# Shaping a helical minibinder against an RNA polymerase sigma factor

The target is an RNA polymerase sigma factor from the Terrabacteria group, or possibly one domain of it: MGEEQPGSPASRDRVRFTTLWDDFGGRVFAYACRHVDHHTAQEVVSETFLVAWRRLPEVPDEALPWLLVVARNTMSNHRRTDRRRDALTEKMARIEQVAGSAPGADITVTDRAEVLAALAALTSTEREALLLTAWDGLSAAEAARVVGCSVPAMHVRLFRARRRMRTEAATESTTSTPLRVVPQPRSIR

The starting binder has 67 residues: MSFIDSFVDFLEALPGASPEELERRKEEAVDYVRNGGDDGDDEESRERRRFKRAVVAFFEIMSALDA

In silico complex, binder last:
Amino acid sequence: MGEEQPGSPASRDRVRFTTLWDDFGGRVFAYACRHVDHHTAQEVVSETFLVAWRRLPEVPDEALPWLLVVARNTMSNHRRTDRRRDALTEKMARIEQVAGSAPGADITVTDRAEVLAALAALTSTEREALLLTAWDGLSAAEAARVVGCSVPAMHVRLFRARRRMRTEAATESTTSTPLRVVPQPRSIR
Amino acid sequence: MSFIDSFVDFLEALPGASPEELERRKEEAVDYVRNGGDDGDDEESRERRRFKRAVVAFFEIMSALDA
Repeated sequence: MGEEQPGSPASRDRVRFTTLWDDFGGRVFAYACRHVDHHTAQEVVSETFLVAWRRLPEVPDEALPWLLVVARNTMSNHRRTDRRRDALTEKMARIEQVAGSAPGADITVTDRAEVLAALAALTSTEREALLLTAWDGLSAAEAARVVGCSVPAMHVRLFRARRRMRTEAATESTTSTPLRVVPQPRSIR
Repeated sequence: MSFIDSFVDFLEALPGASPEELERRKEEAVDYVRNGGDDGDDEESRERRRFKRAVVAFFEIMSALDA
């Protein structure tokens, strides 16, 4: 009996929509910011939630994947795919620069740079697949729907992303040459 | 197992994780790093500490990307 207005269809729709916004607005915005600039991302969020309002009965209980499909379609309509690619790469580079000056971190600048380098080594397709599943919390099937590929194709992208990260990290380790005395022969070879 | 292999295995286990599960995993890694975790000096201990720091770094990077 916690409803403010008992039973009306309009009241339930408003509550449902407000809940979707409160729960997922920021996550849709963050997703969009990985692909387009900040101003365009605000437009994408607004348009995505306008679609959600118009099609509220179609929004499933697991709403995030559905909302991200709409956001992706909305971004495609903006004809800014080149910006999408550049924006993510530029943001990752800026994060590396800022992280180098971060105070009091529990981790070193080198730790952060290694993970950033591993992510930057991925193709755009591999990185999107990885972020949708590892950060946005989508299953492979849900991520496949967002990007518009088959589930087997998504599994291939995730496998390639993981393999590439292992290869890039191994290459990065072998290029470090310490000036230290030779008590670490295994580290150098 | 190298820290990168462990880190990639960690990422492989995340698909379908709830926001609450992601937060729990972040807190576990942060606690490990802050509390010193395994203080051993052998290579296995060093790789474990590097793995945990990589997990923390991943969450920090992703939070910054979402900002």

The site is mostly helical. Binder helix 1 lies against target Leu130, Ala134 and Met165, with Arg162 and Arg166 alongside. Helix 3 covers target Ile95, Val115, Leu131 and Trp135 and reaches the acidic Asp111 and Glu114.

All structures and binding outcomes here are predicted by computation, and none is measured. Each design mutates the parent sequence, meaning the best binder so far, and is compared with it.

## Along helix 3

The first design carries Met62Leu. In the parent sequence, this helix 3 methionine rests against target Leu131 and Trp135. The mutation is predicted to diminish binding sharply and is dropped. No reliable bound arrangement emerges, so there are no new contacts to read. Both side chains are hydrophobic, but the shorter, branched leucine may be unable to follow methionine's path between these neighbors.

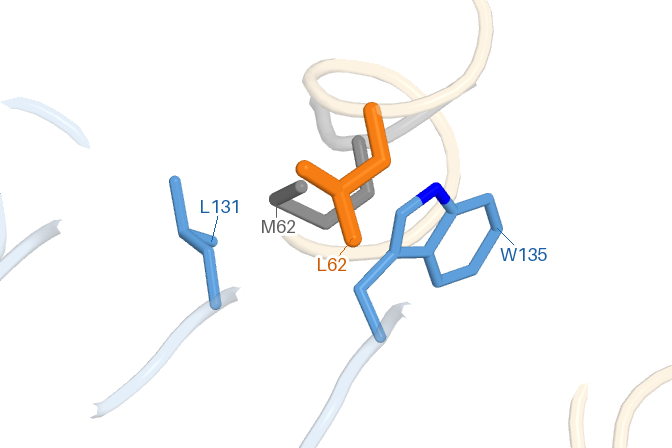
Met62Leu beside target Leu131 and Trp135, with the old side chain gray, the new one orange and target residues blue. The close-ups each come from a single predicted structure, whose polar contacts are dashed; a bond that most other predictions lack is treated as absent in the text.

Phe51Tyr adds a hydroxyl to a helix 3 ring that has no consistent contact with the target. Predicted binding is much stronger, and this design becomes the parent sequence. Tyr51 also stays out of steady contact, so the interface offers no direct explanation. An effect on the binder's own fold is one possibility.

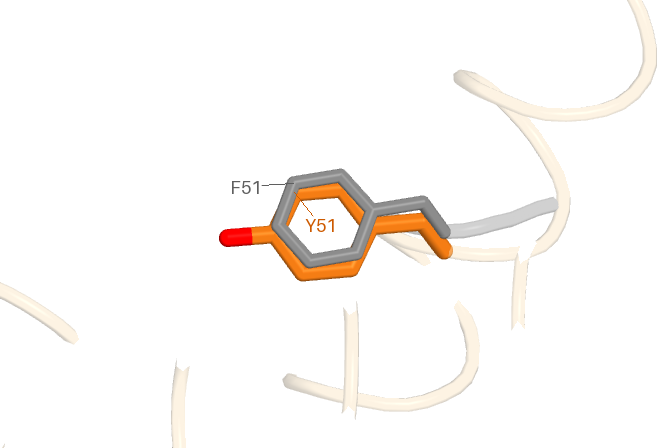
Phe51Tyr, with no target residue near enough to be drawn.

Ile61Phe changes a helix 3 residue that nestles among target Arg112, Val115 and Leu116. It is predicted to destabilize the complex, so isoleucine stays. The ring keeps Val115 and Leu116, leaves Arg112, and reaches Ile95 and Leu119. Elsewhere, binder Phe3 gains contacts, but Glu12 loses its salt bridge to target Arg162 and Gly16 its hydrogen bond to target Gly137. The added bulk may shift how the whole binder sits.

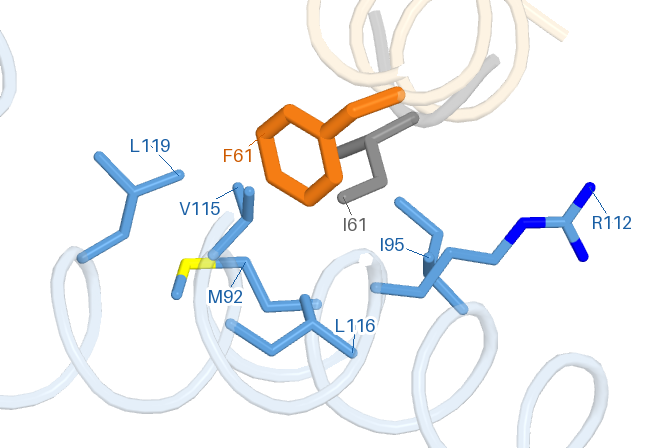
Ile61Phe among target Ile95, Arg112, Val115, Leu116 and Leu119.

## Helix 1 and the surface around target Met165

Ile4Thr places a smaller, more polar side chain near the start of helix 1, where isoleucine touches target Arg166 and Ala169. Predicted binding is weaker, and the parent sequence stands. Thr4 retains only Ala169, although binder Phe3 now meets target Glu114. Threonine shares isoleucine's branching but probably supplies too little nonpolar surface to cover this patch.

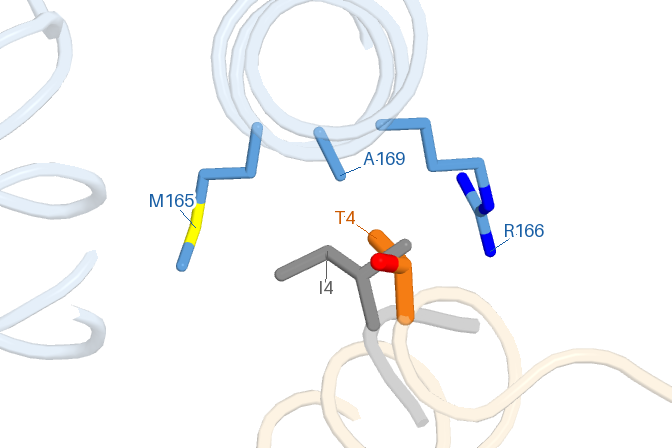
Ile4Thr near target Met165, Arg166 and Ala169.

One turn along, Val8His replaces a valine tucked against target Arg162, Met165 and Arg166. The complex is predicted to be greatly destabilized, and valine is kept. The binder cannot be placed with confidence in this design. A plausible inference is that the larger, polar ring fits poorly in a space lined by methionine and the hydrocarbon stems of arginines.

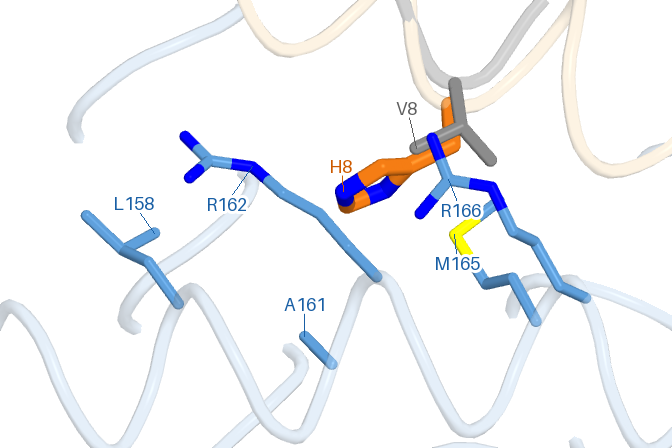
Val8His laid onto the parent's pose, with target Leu158, Ala161, Arg162, Met165 and Arg166.

## The interface edges, the loop and target Trp135

Phe3Lys and Ala64Phe come together. Phe3, on helix 1, only grazes target Glu114, while Ala64, on helix 3, contacts target Ile95. The pair is predicted to diminish binding, and neither mutation is retained. Lys3 forms salt bridges with target Asp111 and Glu114, and Phe64 still meets Ile95. However, binder Arg34 and Arg50 lose their bridges to target Asp106 and Glu114. The new charge pairs may merely replace old ones, though either mutation could be responsible.

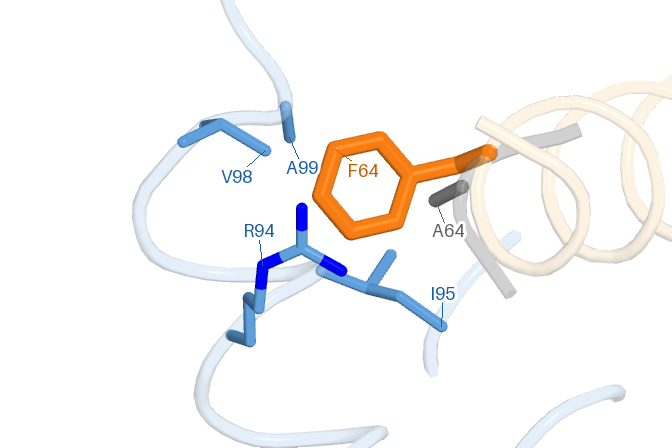
Ala64Phe beside target Arg94, Ile95, Val98 and Ala99.

Phe58Met exchanges a helix 3 ring lying against target Trp135 for a flexible chain. Predicted binding is far weaker, so Phe58 remains. Methionine still reaches Trp135 and binder Phe3 gains contacts, but the bridge from Glu12 to target Arg162 disappears, as does helix 2 packing against target Asp106. A broad, rigid ring probably braces the binder against tryptophan better than methionine can.

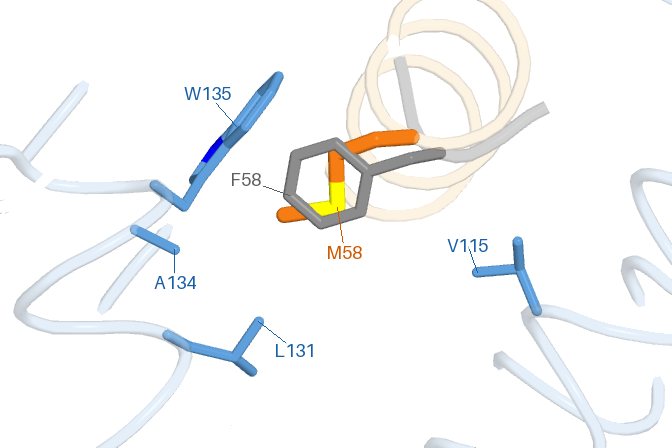
Phe58Met with target Val115, Leu131, Ala134 and Trp135.

In the loop after helix 1, Gly16Leu alters a residue whose backbone hydrogen-bonds to that of target Gly137. The mutation is predicted to destabilize the complex and is set aside. Leu16 loses that bond and finds no lasting contact of its own. Glycine allows backbone angles that other residues resist, and the loop may need this freedom.

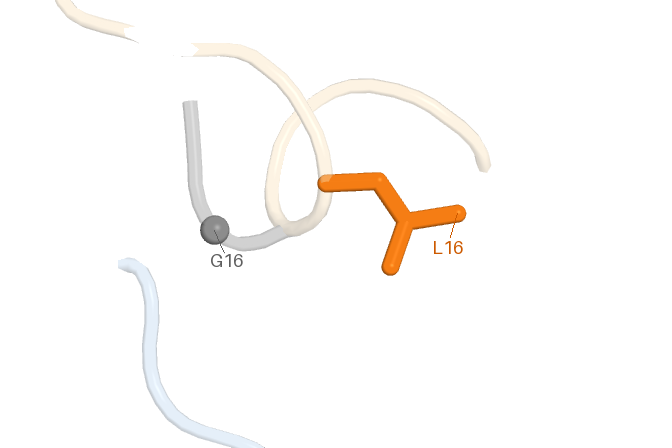
Gly16Leu, with the old binder laid onto the new pose and no target residue close enough to draw.

Back on helix 3, Phe59Met changes another ring that leans on target Trp135. This design has weaker predicted binding, leaving the parent sequence unchanged. Met59 only brushes the tryptophan. Binder Phe3 again gains contacts, while the Gly16 bond to target Gly137 and helix 2 packing against target Asp106 are lost. Together with Phe58Met, this suggests that Trp135 favors aromatic partners at both positions.

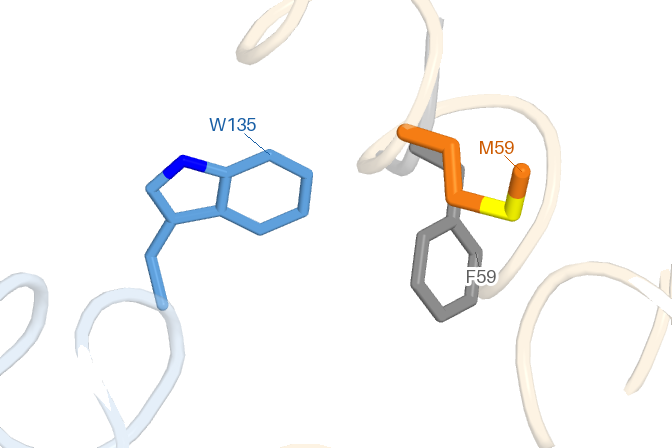
Phe59Met next to target Trp135.

Ala13Glu and Leu14Ser make the end of helix 1 more polar. Ala13 has no regular target partner, and Leu14 touches target Ala134. Together they are predicted to boost binding, and both join Tyr51 in the parent sequence. Glu13 makes no steady contact, while Ser14 still meets Ala134. Binder Phe3 settles against target Asp111, Glu114 and Val115, as the bond to Gly137 and packing against Asp106 go. Those same shifts accompany Phe59Met, so they do not explain the gain. Polar residues may suit this edge, but neither mutation can be credited alone.

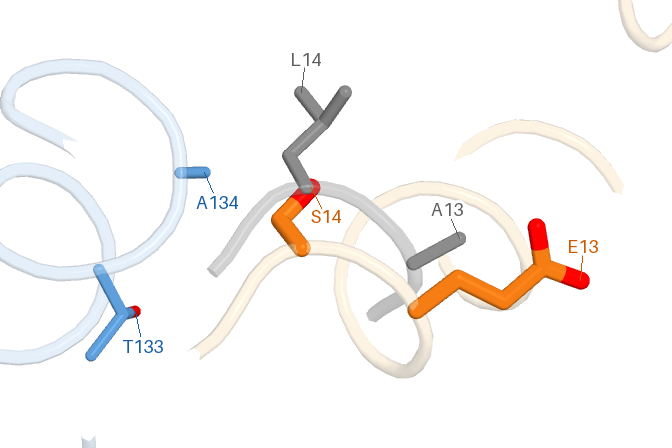
Ala13Glu and Leu14Ser near target Thr133 and Ala134.

## Around target Glu114 and Val115

Ala54Arg puts a long, positive side chain on helix 3, where alanine makes only glancing contact with target Val115. Predicted binding falls steeply, and alanine is retained. Arg54 forms a salt bridge with target Glu114 and lies against Val115, but binder Phe3 loses its contacts with both and with Asp111. Arginine appears to compete for the ring's space, at a cost the salt bridge does not repay.

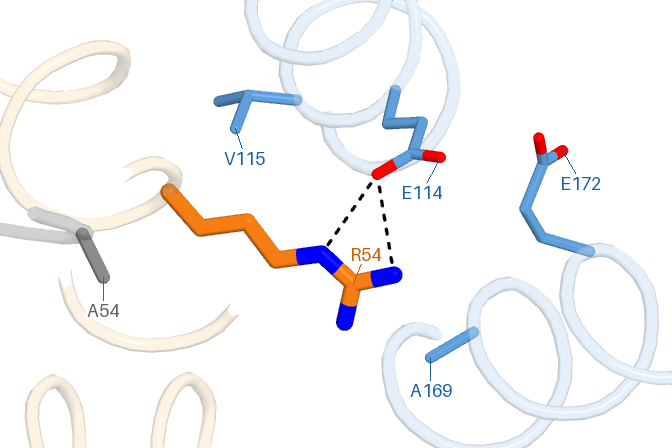
Ala54Arg with target Glu114, Val115, Ala169 and Glu172.

Ile4Glu introduces an acid at a helix 1 position that now contacts target Glu114, Met165 and Ala169. It is predicted to destabilize the complex severely and is discarded. Glu4 keeps Ala169 but loses Met165 and sits near the negative Glu114. Charge repulsion and lost hydrophobic cover probably outweigh a new contact between binder Phe7 and target Ala118. The milder loss with uncharged threonine fits this reading.

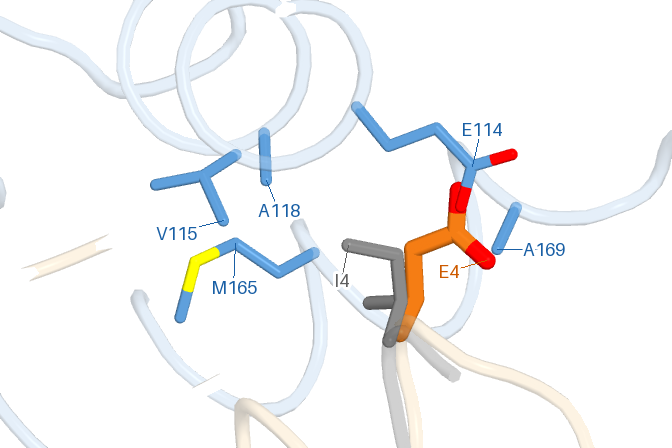
Ile4Glu among target Glu114, Val115, Ala118, Met165 and Ala169.

The next design combines Phe3Asn and Ser6Asp on helix 1. Phe3 spreads across target Asp111, Glu114 and Val115, whereas Ser6 has no stable contact. Predicted binding is much weaker, and both original residues stay. Asn3 touches and hydrogen-bonds to Glu114 alone, Asp6 finds no partner, and binder Phe7 leaves target Leu119. Losing the ring may be costly, as may adding negative charge near an acidic patch, but this design cannot separate the two.

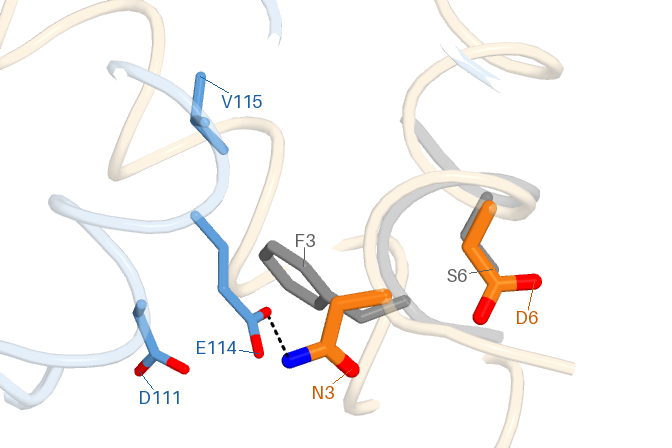
Phe3Asn and Ser6Asp with target Asp111, Glu114 and Val115.

Ile4Leu is paired with Met62Leu. On helix 1, Ile4 meets target Glu114, Met165 and Ala169, and on helix 3, Met62 meets target Leu131 and Trp135. The combination is predicted to diminish binding greatly and is not carried forward. Leu4 loses Met165, Leu62 loses Leu131, and binder Phe58 parts from Trp135, although the loop gains backbone bonds to target Gly137. Met62Leu alone gives a large loss in the starting binder and could account for this one, leaving the effect of Leu4 unresolved.

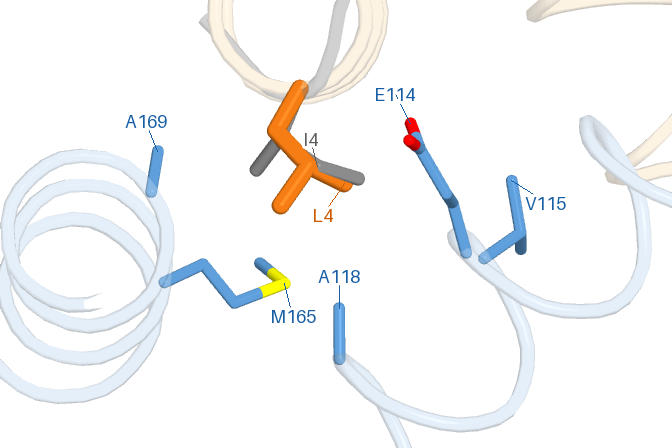
Ile4Leu beside target Glu114, Val115, Ala118, Met165 and Ala169.

## From target Thr133 to Arg166

Pro15Ala removes a rigid ring from the binder loop where it rests on target Thr133. Predicted binding is essentially unchanged, and the parent sequence keeps proline. Ala15 only skims target Thr133 and Arg162, but Gly16 gains a backbone bond to Thr133. Binder Leu11 takes over from Phe58 in contacting target Ala134, and binder Leu22 reaches target Trp135. These adjustments may offset the lost proline contact.

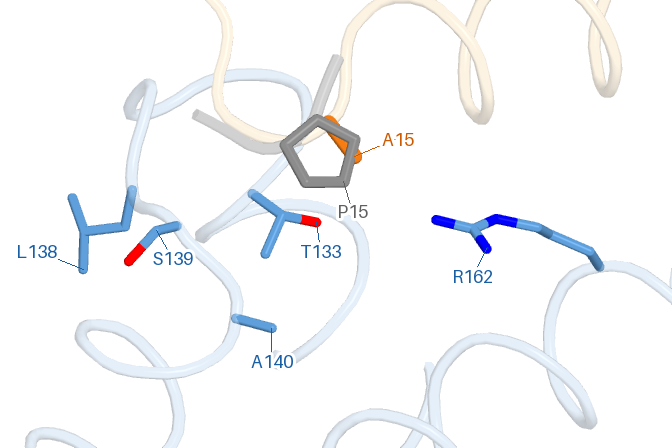
Pro15Ala near target Thr133, Leu138, Ser139, Ala140 and Arg162.

Asp5Ala and Leu11Tyr both lie on helix 1, where Asp5 forms a salt bridge with target Arg166 and Leu11 sits against target Leu130 and Met165. A large destabilization of the complex is predicted, so neither is adopted. Ala5 has no steady contact. Tyr11 keeps leucine's partners and adds target Ala134 and Arg162, yet binder Phe7 loses target Leu119, and binder Arg53 stops packing against target Ile107 and Asp111. Tyrosine may wedge the surfaces apart, though the missing salt bridge could contribute.

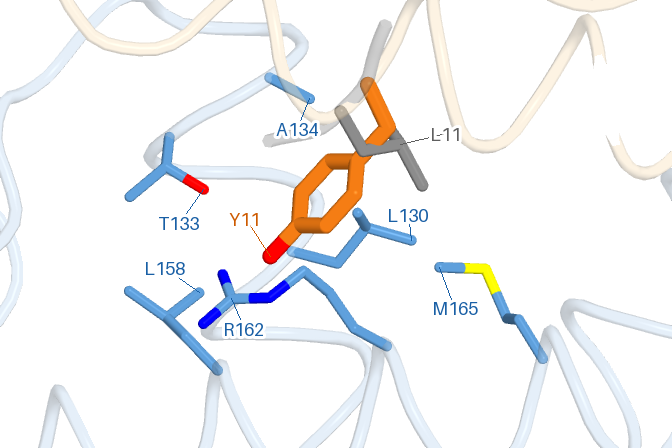
Leu11Tyr among target Leu130, Thr133, Ala134, Leu158, Arg162 and Met165.

Asp5Phe, made alone, replaces the same acidic partner of target Arg166 with an aromatic ring. Predicted binding holds about level, and aspartate stays. Phe5 lies against Arg166, so packing seems able to stand in for the salt bridge. This makes Tyr11 the likelier cause of the preceding loss, without settling it, since alanine offers neither interaction.

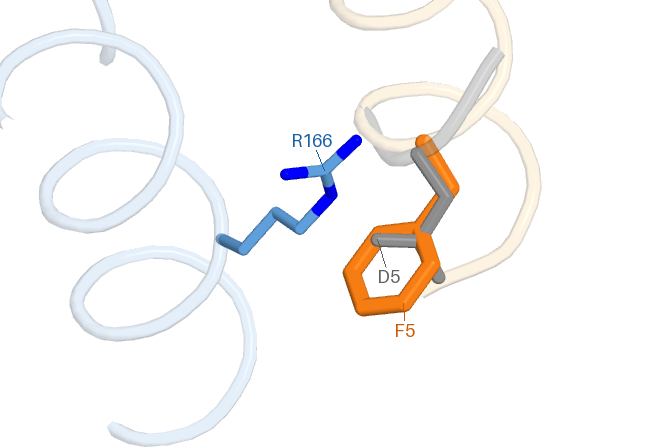
Asp5Phe beside target Arg166.

## The interface as a whole

The best design carries Ala13Glu, Leu14Ser and Phe51Tyr, and its predicted binding is far stronger than that of the starting binder: MSFIDSFVDFLEESPGASPEELERRKEEAVDYVRNGGDDGDDEESRERRRYKRAVVAFFEIMSALDA

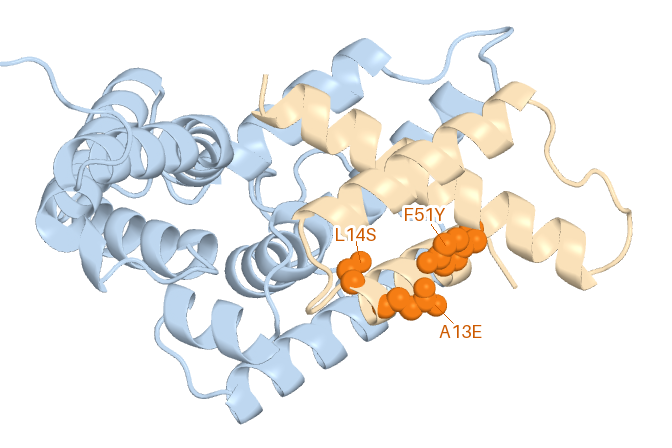
The whole final complex, with the target pale blue, the binder pale orange and the side chains changed by Ala13Glu, Leu14Ser and Phe51Tyr as orange spheres.

This interface is modelled with confidence, and the predictions favor closely fitted hydrophobic side chains along both contacting helices. On helix 1, Ile4, Phe7, Val8 and Leu11 surround target Met165, while Phe3 covers target Asp111, Glu114 and Val115. On helix 3, they favor aromatic rings at 58 and 59 and methionine at 62 against target Trp135, with a small residue at 54 and isoleucine at 61 beside target Val115.

Around this core, binder Asp5, Asp9 and Glu12 pair with target Arg166, Arg53 with target Asp111, and Glu60 with target Arg112. Of these, only Asp5 is varied, and phenylalanine serves about as well. The loop tolerates alanine at 15 but prefers glycine to leucine at 16. The favored mutations lie at the edge of the interface or away from it: tyrosine at 51, and Glu13 with Ser14 as a pair.

The predictions argue against polar or acidic residues at 4, extra bulk at 8, 54, 61 and probably 11, and leucine at 62. They favor preserving the fit of the hydrophobic core over adding a salt bridge or a larger side chain that disturbs it.